A minibinder against an archaeal ferredoxin

A cysteine in a surface loop, flanked by helical isoleucines, is the landmark of this site on a ferredoxin from Archaea. The binder is a 63-residue miniprotein with three helices.

Target sequence: MTHKAIVVDQMRCNGCQICEIHCSRIKEGKVWLEASRIRIFPFYPGIDIAVVCQQCENAPCMDACPVDAFYRDKGTDAVLIDQEKCVGCRSCIKACPIGAIHLHPEGKKAIKCDLCGGDPECVKRCPENALEYRMTPFDAKKSPDEIAEDIKKKFMITG

Starting binder: NHHERKKRRLYRLFSRRRRLYRKGMRNSPLARRVIRRAVRVARGDEELIELYIEFQEYHAKNQ

Predicted structure:
Amino acid sequence: MTHKAIVVDQMRCNGCQICEIHCSRIKEGKVWLEASRIRIFPFYPGIDIAVVCQQCENAPCMDACPVDAFYRDKGTDAVLIDQEKCVGCRSCIKACPIGAIHLHPEGKKAIKCDLCGGDPECVKRCPENALEYRMTPFDAKKSPDEIAEDIKKKFMITG
Amino acid sequence: NHHERKKRRLYRLFSRRRRLYRKGMRNSPLARRVIRRAVRVARGDEELIELYIEFQEYHAKNQ
């Protein structure tokens, strides 16, 4: 019914990419925006959408993996990818309804958010407090395209 | 040189963002565009990235 995930307030998010800086530092040992597991995508001038894996209860990425590289973390129930098993086939990427999985820019294996073991750095560092690590119902969510369109309408109405 | 020009541009973008905040345009499309440009200037340079982090985190505390 409910599920712990990193919830994004897209109206508080200003696209600063601080989350990408810190995520990549933790995961890769250096600032590497393209390797960040949380990603900020530009859709319209001044409208960027933060995308991060929602740790789905019925994970379509797990169902799609032909080599069974996906498993659940016992402590956080995060959906994880065994990097030794992953072959970079992109099946999970195609299956994700929000585009939260991508290929590592050099390693060409699938990478995604793992919740940092239950202590997500991006949540702690967001200067706009746009990210929360909390229980949330995982119903079907709007795609990043739909979110961007909603924000565009709000900006046109207010200014 | 390249580094000094990028640093000056970065501080100019910080100043512009600060002015937009004071005008109540904190979460406007214009402020967001200035921020995206700032991170593009800073990326790939360790000193400039640290300045960018400090700027963004300082202003969050002073809001």
């Amino acid at each position: 019914m409910t599920h712990k995930a990193i919830v994004v307030d897209q109206m508080r998010c200003n696209g600063c990419q601080i989350c990408e800086i810190h995520c990549s530092r933790i995961k890769e040992g250096k600032v590497w925006l393209e390797a960040s597991r949380i990603r900020i995508f530009p859709f319209y001038p001044g409208i960027d959408i933060a995308v991060v894996c929602q740790q789905c209860e019925n994970a379509p990425c797990m169902d799609a993996c032909p080599v069974d590289a996906f498993y659940r973390d016992k402590g956080t129930d995060a959906v994880l990818i065994d990097q030794e098993k992953c072959v970079g086939c992109r099946s999970c990427i195609k299956a994700c309804p929000i585009g939260a999985i991508h290929l590592h820019p050099e390693g060409k294996k699938a990478i995604k958010c793992d919740l940092c073991g239950g202590d997500p750095e991006c949540v702690k560092r967001c200067p706009e407090n746009a990210l929360e690590y909390r229980m949330t119902p995982f119903d079907a969510k709007k795609s990043p395209d739909e979110i961007a369109e909603d924000i565009k309408k709000k900006f046109m109405i207010t200014g | 040189n390249h580094h000094e020009r990028k640093k000056r541009r970065l501080y100019r973008l910080f100043s512009r963002r600060r002015r937009l905040y004071r005008k109540g345009m904190r979460n406007s499309p214009l402020a967001r565009r200035v921020i995206r440009r700032a991170v593009r200037v800073a990326r790939g340079d360790e000193e400039l990235i640290e300045l960018y982090i400090e700027f963004q985190e300082y202003h969050a505390k002073n809001q």

That cysteine is the target's Cys16. In the starting model, binder helix 3 reaches it through Tyr52 and lies across target Ile18 and Ile21, while its glutamates pair with target Arg25 and Arg125. Helix 2 follows the target loop from Gln10 to Gln17 and also meets Pro45, Gly46 and Phe155. Helix 1 approaches target Glu128. All structures and outcomes here come from computer prediction, and none from a laboratory measurement.

1. Asn1 to Ser, Tyr52 to His and Gln56 to Met together are predicted to improve binding, and all are carried forward. In helix 3, His52 keeps the hydrogen bond to the backbone of target Cys16 but gives up the tyrosine's packing against Cys16, Ile18 and Ile21. Met56 covers both Cys16 and Ile18, where glutamine reached only Ile18, and residue 1 stays off the target. A flexible nonpolar side chain plausibly suits this greasy patch, though no mutation is tested alone.

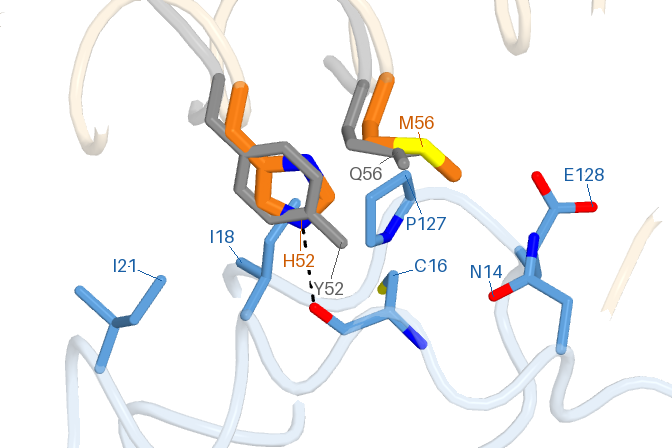
Binder Gln56 to Met and Tyr52 to His near target Cys16, Ile18 and Ile21, with old side chains gray, new ones orange and target residues blue. Dashes in these pictures mark polar contacts in a single prediction; the text goes by what most predictions agree on, which may be fewer bonds.

2. With Arg32 to Tyr and Arg43 to His, the modelled interaction gets much weaker. Tyr32 in helix 2 still lies against target Asn14 and Gly46, but loses Phe155 and the hydrogen bonds to the Met11 and Cys13 backbone. In the following binder loop, His43 trades a salt bridge with target Glu34 for contact with Leu33. Either loss of arginine's polar contacts could account for the drop.

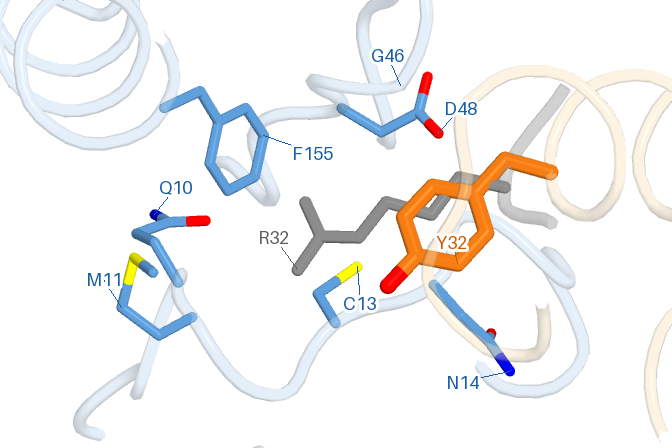
Binder Arg32 to Tyr among target Met11, Cys13, Asn14, Gly46 and Phe155.

3. Glu50 to Val, Met56 to Phe and Ala60 to Ser, all in helix 3, are expected to hurt badly. Valine cannot keep the salt bridge to target Arg25, and serine leaves target Pro127, where the alanine rested. Phe56 touches the same target residues as methionine, Cys16 and Ile18. The lost contacts are the obvious suspects, although a rigid ring may also fit less well.

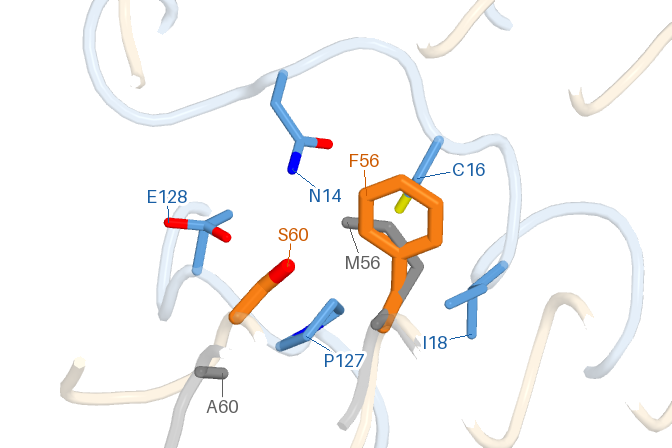
Binder Met56 to Phe and Ala60 to Ser beside target Cys16, Ile18 and Pro127.

4. The candidate with Tyr21 to Met and Glu46 to Tyr underperforms severely in silico. Tyr21 in helix 1 only grazed target Asn14, whereas Glu46 in helix 3 formed a salt bridge with target Arg25. The candidate cannot be placed reliably on the target, so blaming the lost charge is an inference from the old contacts.

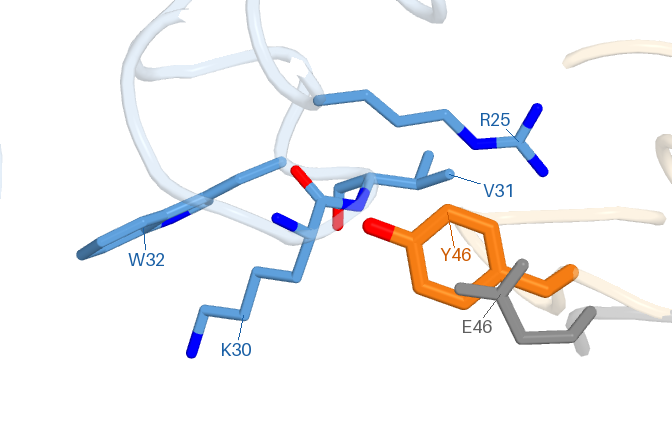
Binder Glu46 to Tyr, laid onto the earlier design's pose, near target Arg25 and Val31.

5. Pro29 to Phe, Arg36 to Met and Arg43 to Trp are predicted to be very harmful. The original residues met target Phe155, Pro42 and Glu34 respectively, the last through a salt bridge. No trustworthy arrangement of the new complex emerges. Removing positive charge while adding large rings may disturb the seating of helix 2, but the effects cannot be separated.

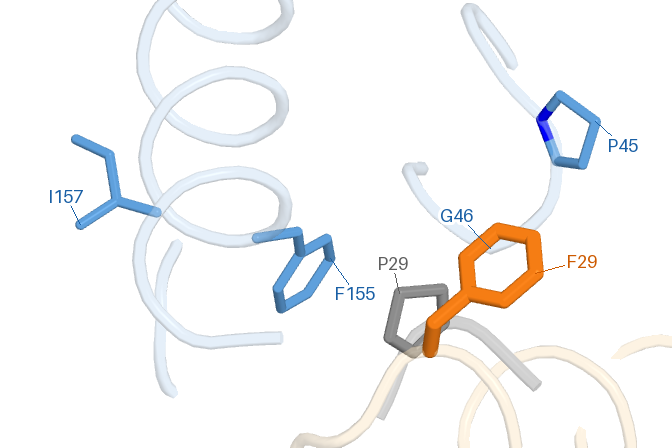
Binder Pro29 to Phe beside target Pro45, Gly46 and Phe155.

6. Pro29 to Met, Arg36 to Tyr and Glu46 to Val are predicted to impair binding greatly. They replace the binder's partners for target Phe155, Pro42 and Arg25, and the resulting model is too uncertain to show new contacts. Charge is lost from both helix 2 and helix 3, which may matter on a site with charged edges.

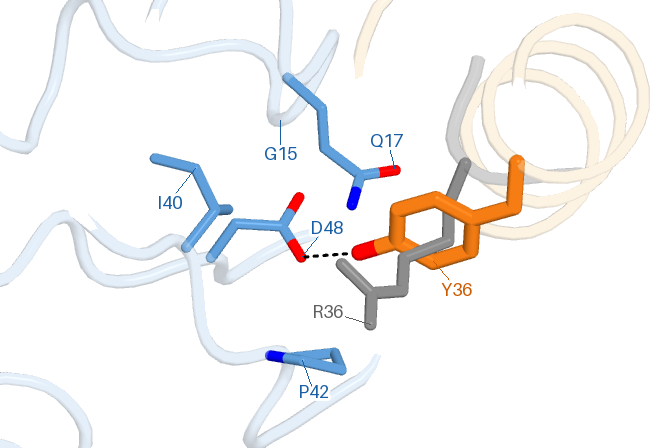
Binder Arg36 to Tyr near target Gln17, Pro42 and Asp48.

7. Pro29 to Val with Arg33 to Val is predicted to be harmless, but brings no gain and is not kept. Val29 still meets target Phe155, and Val33 holds Pro45 while releasing Gly46. The hydrogen bond from binder Asn27 to target Met11 also disappears, as does the salt bridge from binder Glu46 to target Arg25. Neither contact therefore looks indispensable, and this end of helix 2 seems to accept small nonpolar residues.

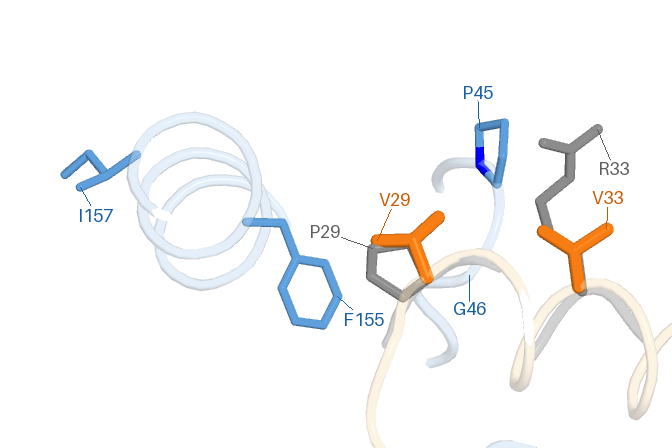
Binder Pro29 to Val and Arg33 to Val near target Pro45, Gly46 and Phe155.

8. After Arg32 to Ile, Arg36 to Asn and Met56 to Leu, the modelled interaction is far weaker. The binder has no dependable placement, so only the old contacts guide us. Isoleucine's side chain cannot donate the hydrogen bonds that Arg32 gave to the backbone of target Met11 and Cys13. That is a reasonable explanation, but the partners of target Pro42, Cys16 and Ile18 change as well.

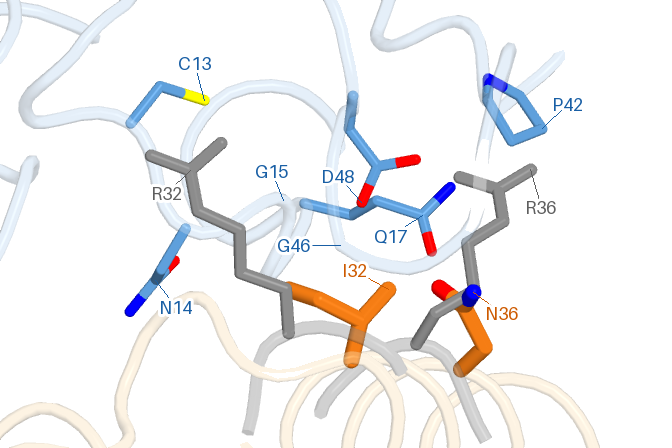
Binder Arg32 to Ile and Arg36 to Asn near target Cys13, Asn14, Pro42 and Asp48.

9. Pairing Pro29 to Phe with Asn62 to His is expected to hurt substantially. Residue 62 has no lasting target contact in either form. Phe29 keeps target Phe155 and adds Ile47 and Met156, yet binder Asn27, Arg32 and Arg33 lose their respective contacts with target Met11, Asn14 and Gly46. The ring may gain its extra packing by displacing its neighbours.

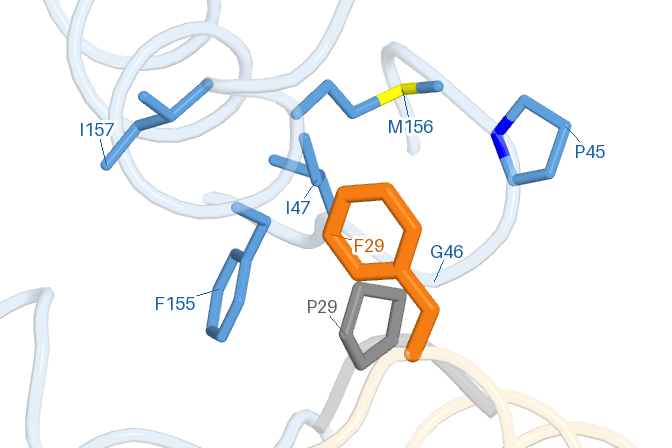
Binder Pro29 to Phe among target Ile47, Phe155 and Met156.

10. Lys23 to Arg and His59 to Glu are predicted to be helpful, and both join the best design so far. Neither position, in helix 1 and helix 3 respectively, holds a contact with the target before or after. The contacts do not explain the gain; an effect on overall charge or helix stability is possible.

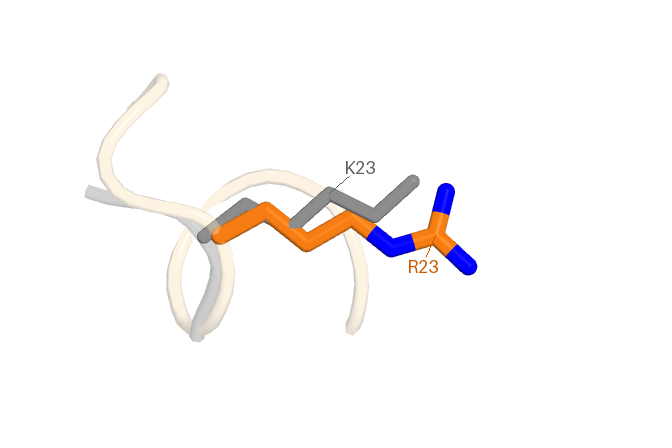
Binder Lys23 to Arg, with no target residue near enough to be drawn.

11. Ser28 to Met and Glu50 to Asn leave predicted binding about the same and are not retained. Loop residue 28 goes from brushing target Phe155 to resting on Gly159. Asn50 replaces the salt bridge to target Arg25 with a hydrogen bond. Set beside the valine of candidate 3, this suggests that a polar partner can suffice at position 50, although the accompanying mutations blur the comparison.

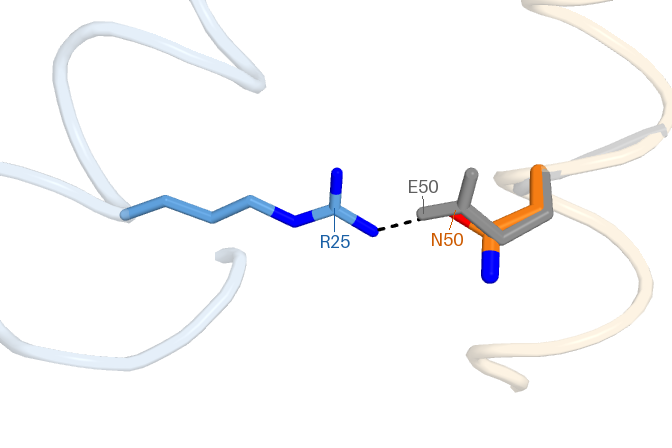
Binder Glu50 to Asn beside target Arg25.

12. Pro29 to Arg with Ile53 to Val performs about level in silico, so the best design so far stands. Arg29 keeps target Gly46 and Phe155, adds Ile47 and hydrogen bonds to the Pro45 backbone. Val53 still covers target Ile18 and Ile21. Since a long arginine is tolerated at position 29, any trouble with phenylalanine there probably involves shape or chemistry beyond size alone.

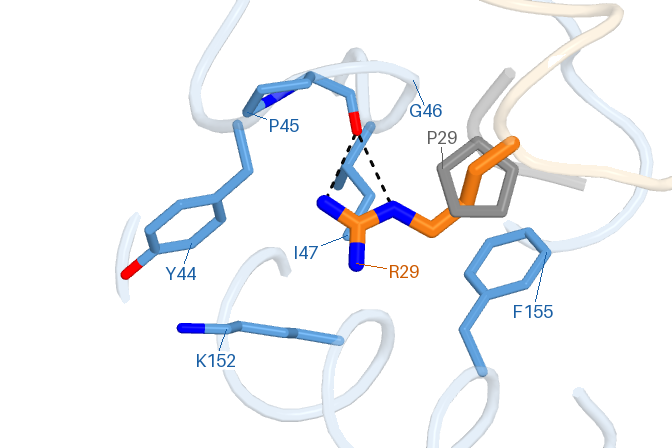
Binder Pro29 to Arg near target Pro45, Gly46, Ile47 and Phe155.

13. With Arg17 to Leu and Arg22 to Lys, the modelled interaction gets stronger, and both mutations are kept. These helix 1 positions make no persistent target contact in either design, and the only interface change is the loss of a salt bridge between binder Arg26 and target Glu128. That does not explain the result. Leucine might steady a helix crowded with positive charges.

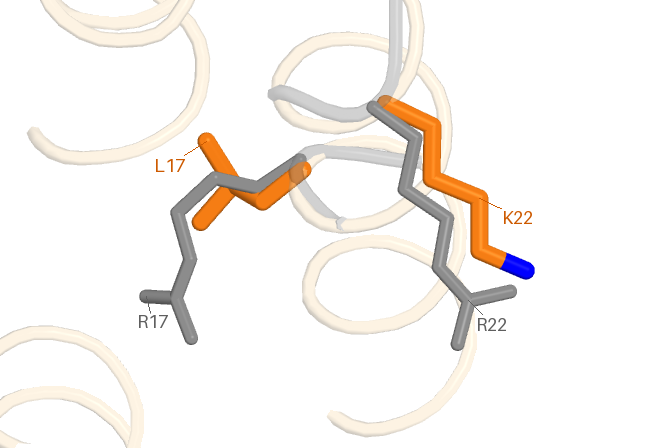
Binder Arg17 to Leu and Arg22 to Lys, with no target residue close enough to appear.

14. Glu46 to Tyr and Ala60 to Lys are predicted to be strongly harmful. At one end of helix 3, Tyr46 loses the salt bridge to target Arg25 and finds no substitute. At the other, Lys60 keeps target Pro127 and hydrogen bonds to the Cys126 backbone, while binder Glu57 slips off Pro127. Tyr46 also appears in candidate 4, which casts suspicion on it without clearing the lysine.

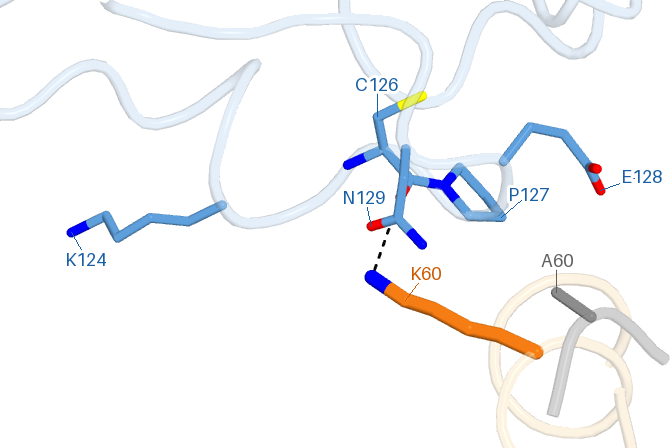
Binder Ala60 to Lys near target Cys126, Pro127 and Glu128.

15. The combination of Ile35 to Ser, Arg43 to Asn and Glu46 to Trp underperforms by a wide margin in silico. Ser35 in helix 2 only skims target Asn14 and Cys16, against which isoleucine was seated. Asn43 loses the salt bridge to target Glu34 and scarcely reaches Leu33, while Trp46 exchanges target Arg25 for Val31. Central packing and peripheral charge pairing go together, and either could be responsible.

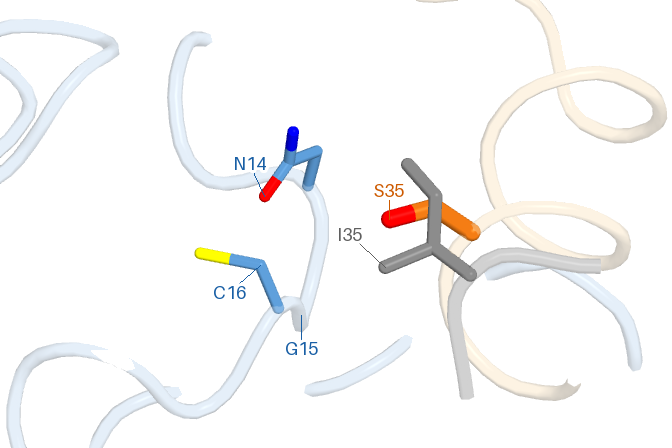
Binder Ile35 to Ser beside target Asn14, Gly15 and Cys16.

16. His52 to Tyr with Ile53 to Asn is predicted to impair binding sharply. His52 bonded to the backbone of target Cys16 and Ile53 lay on Ile18 and Ile21, but the new complex is too uncertain to read. Tyrosine made the same hydrogen bond in the starting design, so a polar asparagine facing the isoleucines seems the likelier cause. Tyrosine is, however, never tested alone beside Met56.

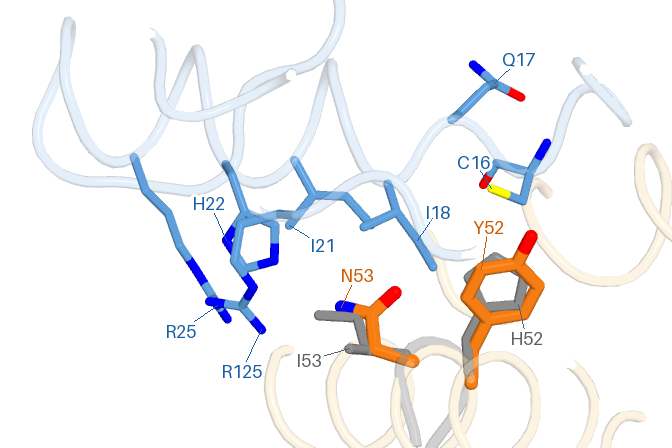
Binder Ile53 to Asn and His52 to Tyr, laid onto the earlier design's pose, near target Cys16, Ile18 and Ile21.

17. Glu46 to Asp and Ile49 to Phe are expected neither to help nor to hurt, and are not adopted. The shorter Asp46 loses the salt bridge to target Arg25 and just brushes Val31. Phe49 keeps target Ile21 and Val31 and extends to Leu33, which binder Arg43 releases. Negative charge at position 46 may count for more than the bridge itself, or the added packing may offset its loss.

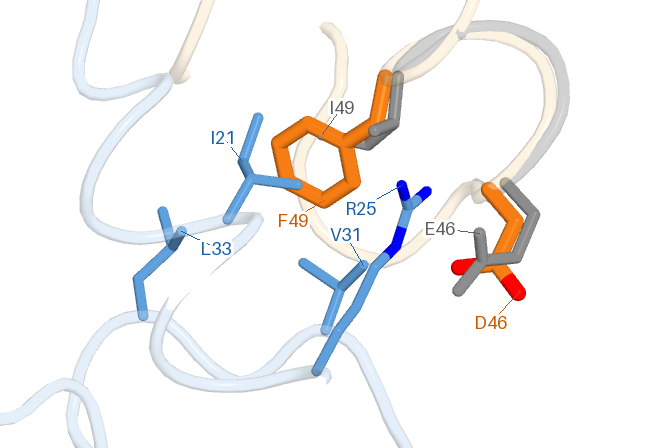
Binder Ile49 to Phe and Glu46 to Asp near target Ile21, Arg25, Val31 and Leu33.

The best design overall is candidate 13, which carries Asn1 to Ser, Arg17 to Leu, Arg22 to Lys, Lys23 to Arg, Tyr52 to His, Gln56 to Met and His59 to Glu. It is predicted to bind far better than the starting design, and its interface is modelled with confidence.

Final binder: SHHERKKRRLYRLFSRLRRLYKRGMRNSPLARRVIRRAVRVARGDEELIELHIEFMEYEAKNQ

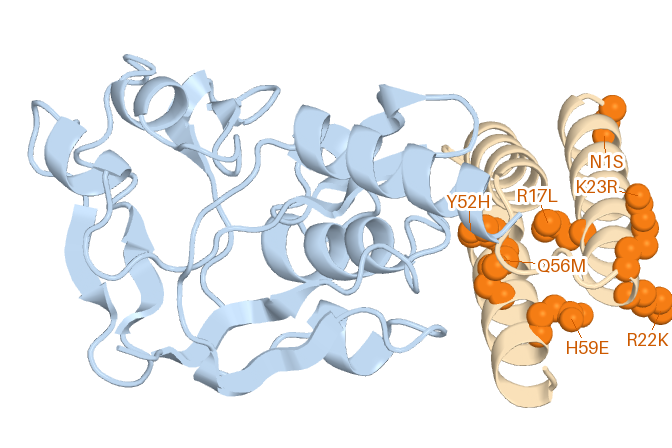
The whole final complex, with the target pale blue, the binder pale orange and side chains that differ from the start as orange spheres.

The predictions favor a binder that covers target Cys16, Ile18 and Ile21 with nonpolar side chains, here Ile35, Val39, Ile49, Ile53 and Met56. Valine at 53 and phenylalanine at 49 appear acceptable. They also favor hydrogen bonding to the target's loop backbone, from binder Arg32 to Met11 and Cys13 and from binder His52 to Cys16. Around that centre, the preferred designs match charges: binder Arg36 and Arg43 face target Asp48 and Glu34, Glu57 faces target Arg125, and an acid at 46 with glutamate or asparagine at 50 lies toward target Arg25. Proline, valine or arginine can serve at 29, against target Phe155. Positions away from the interface deserve attention too, since some predicted gains arise there.

The warnings are less certain, because every mutation comes in company. The predictions disfavor candidates that replace Arg32, Arg36 or Arg43, put small polar residues at 35 or 53, put a nonpolar or aromatic residue at 46, replace Ala60 with serine or lysine, or place phenylalanine at 29, even when the new side chain adds contacts of its own.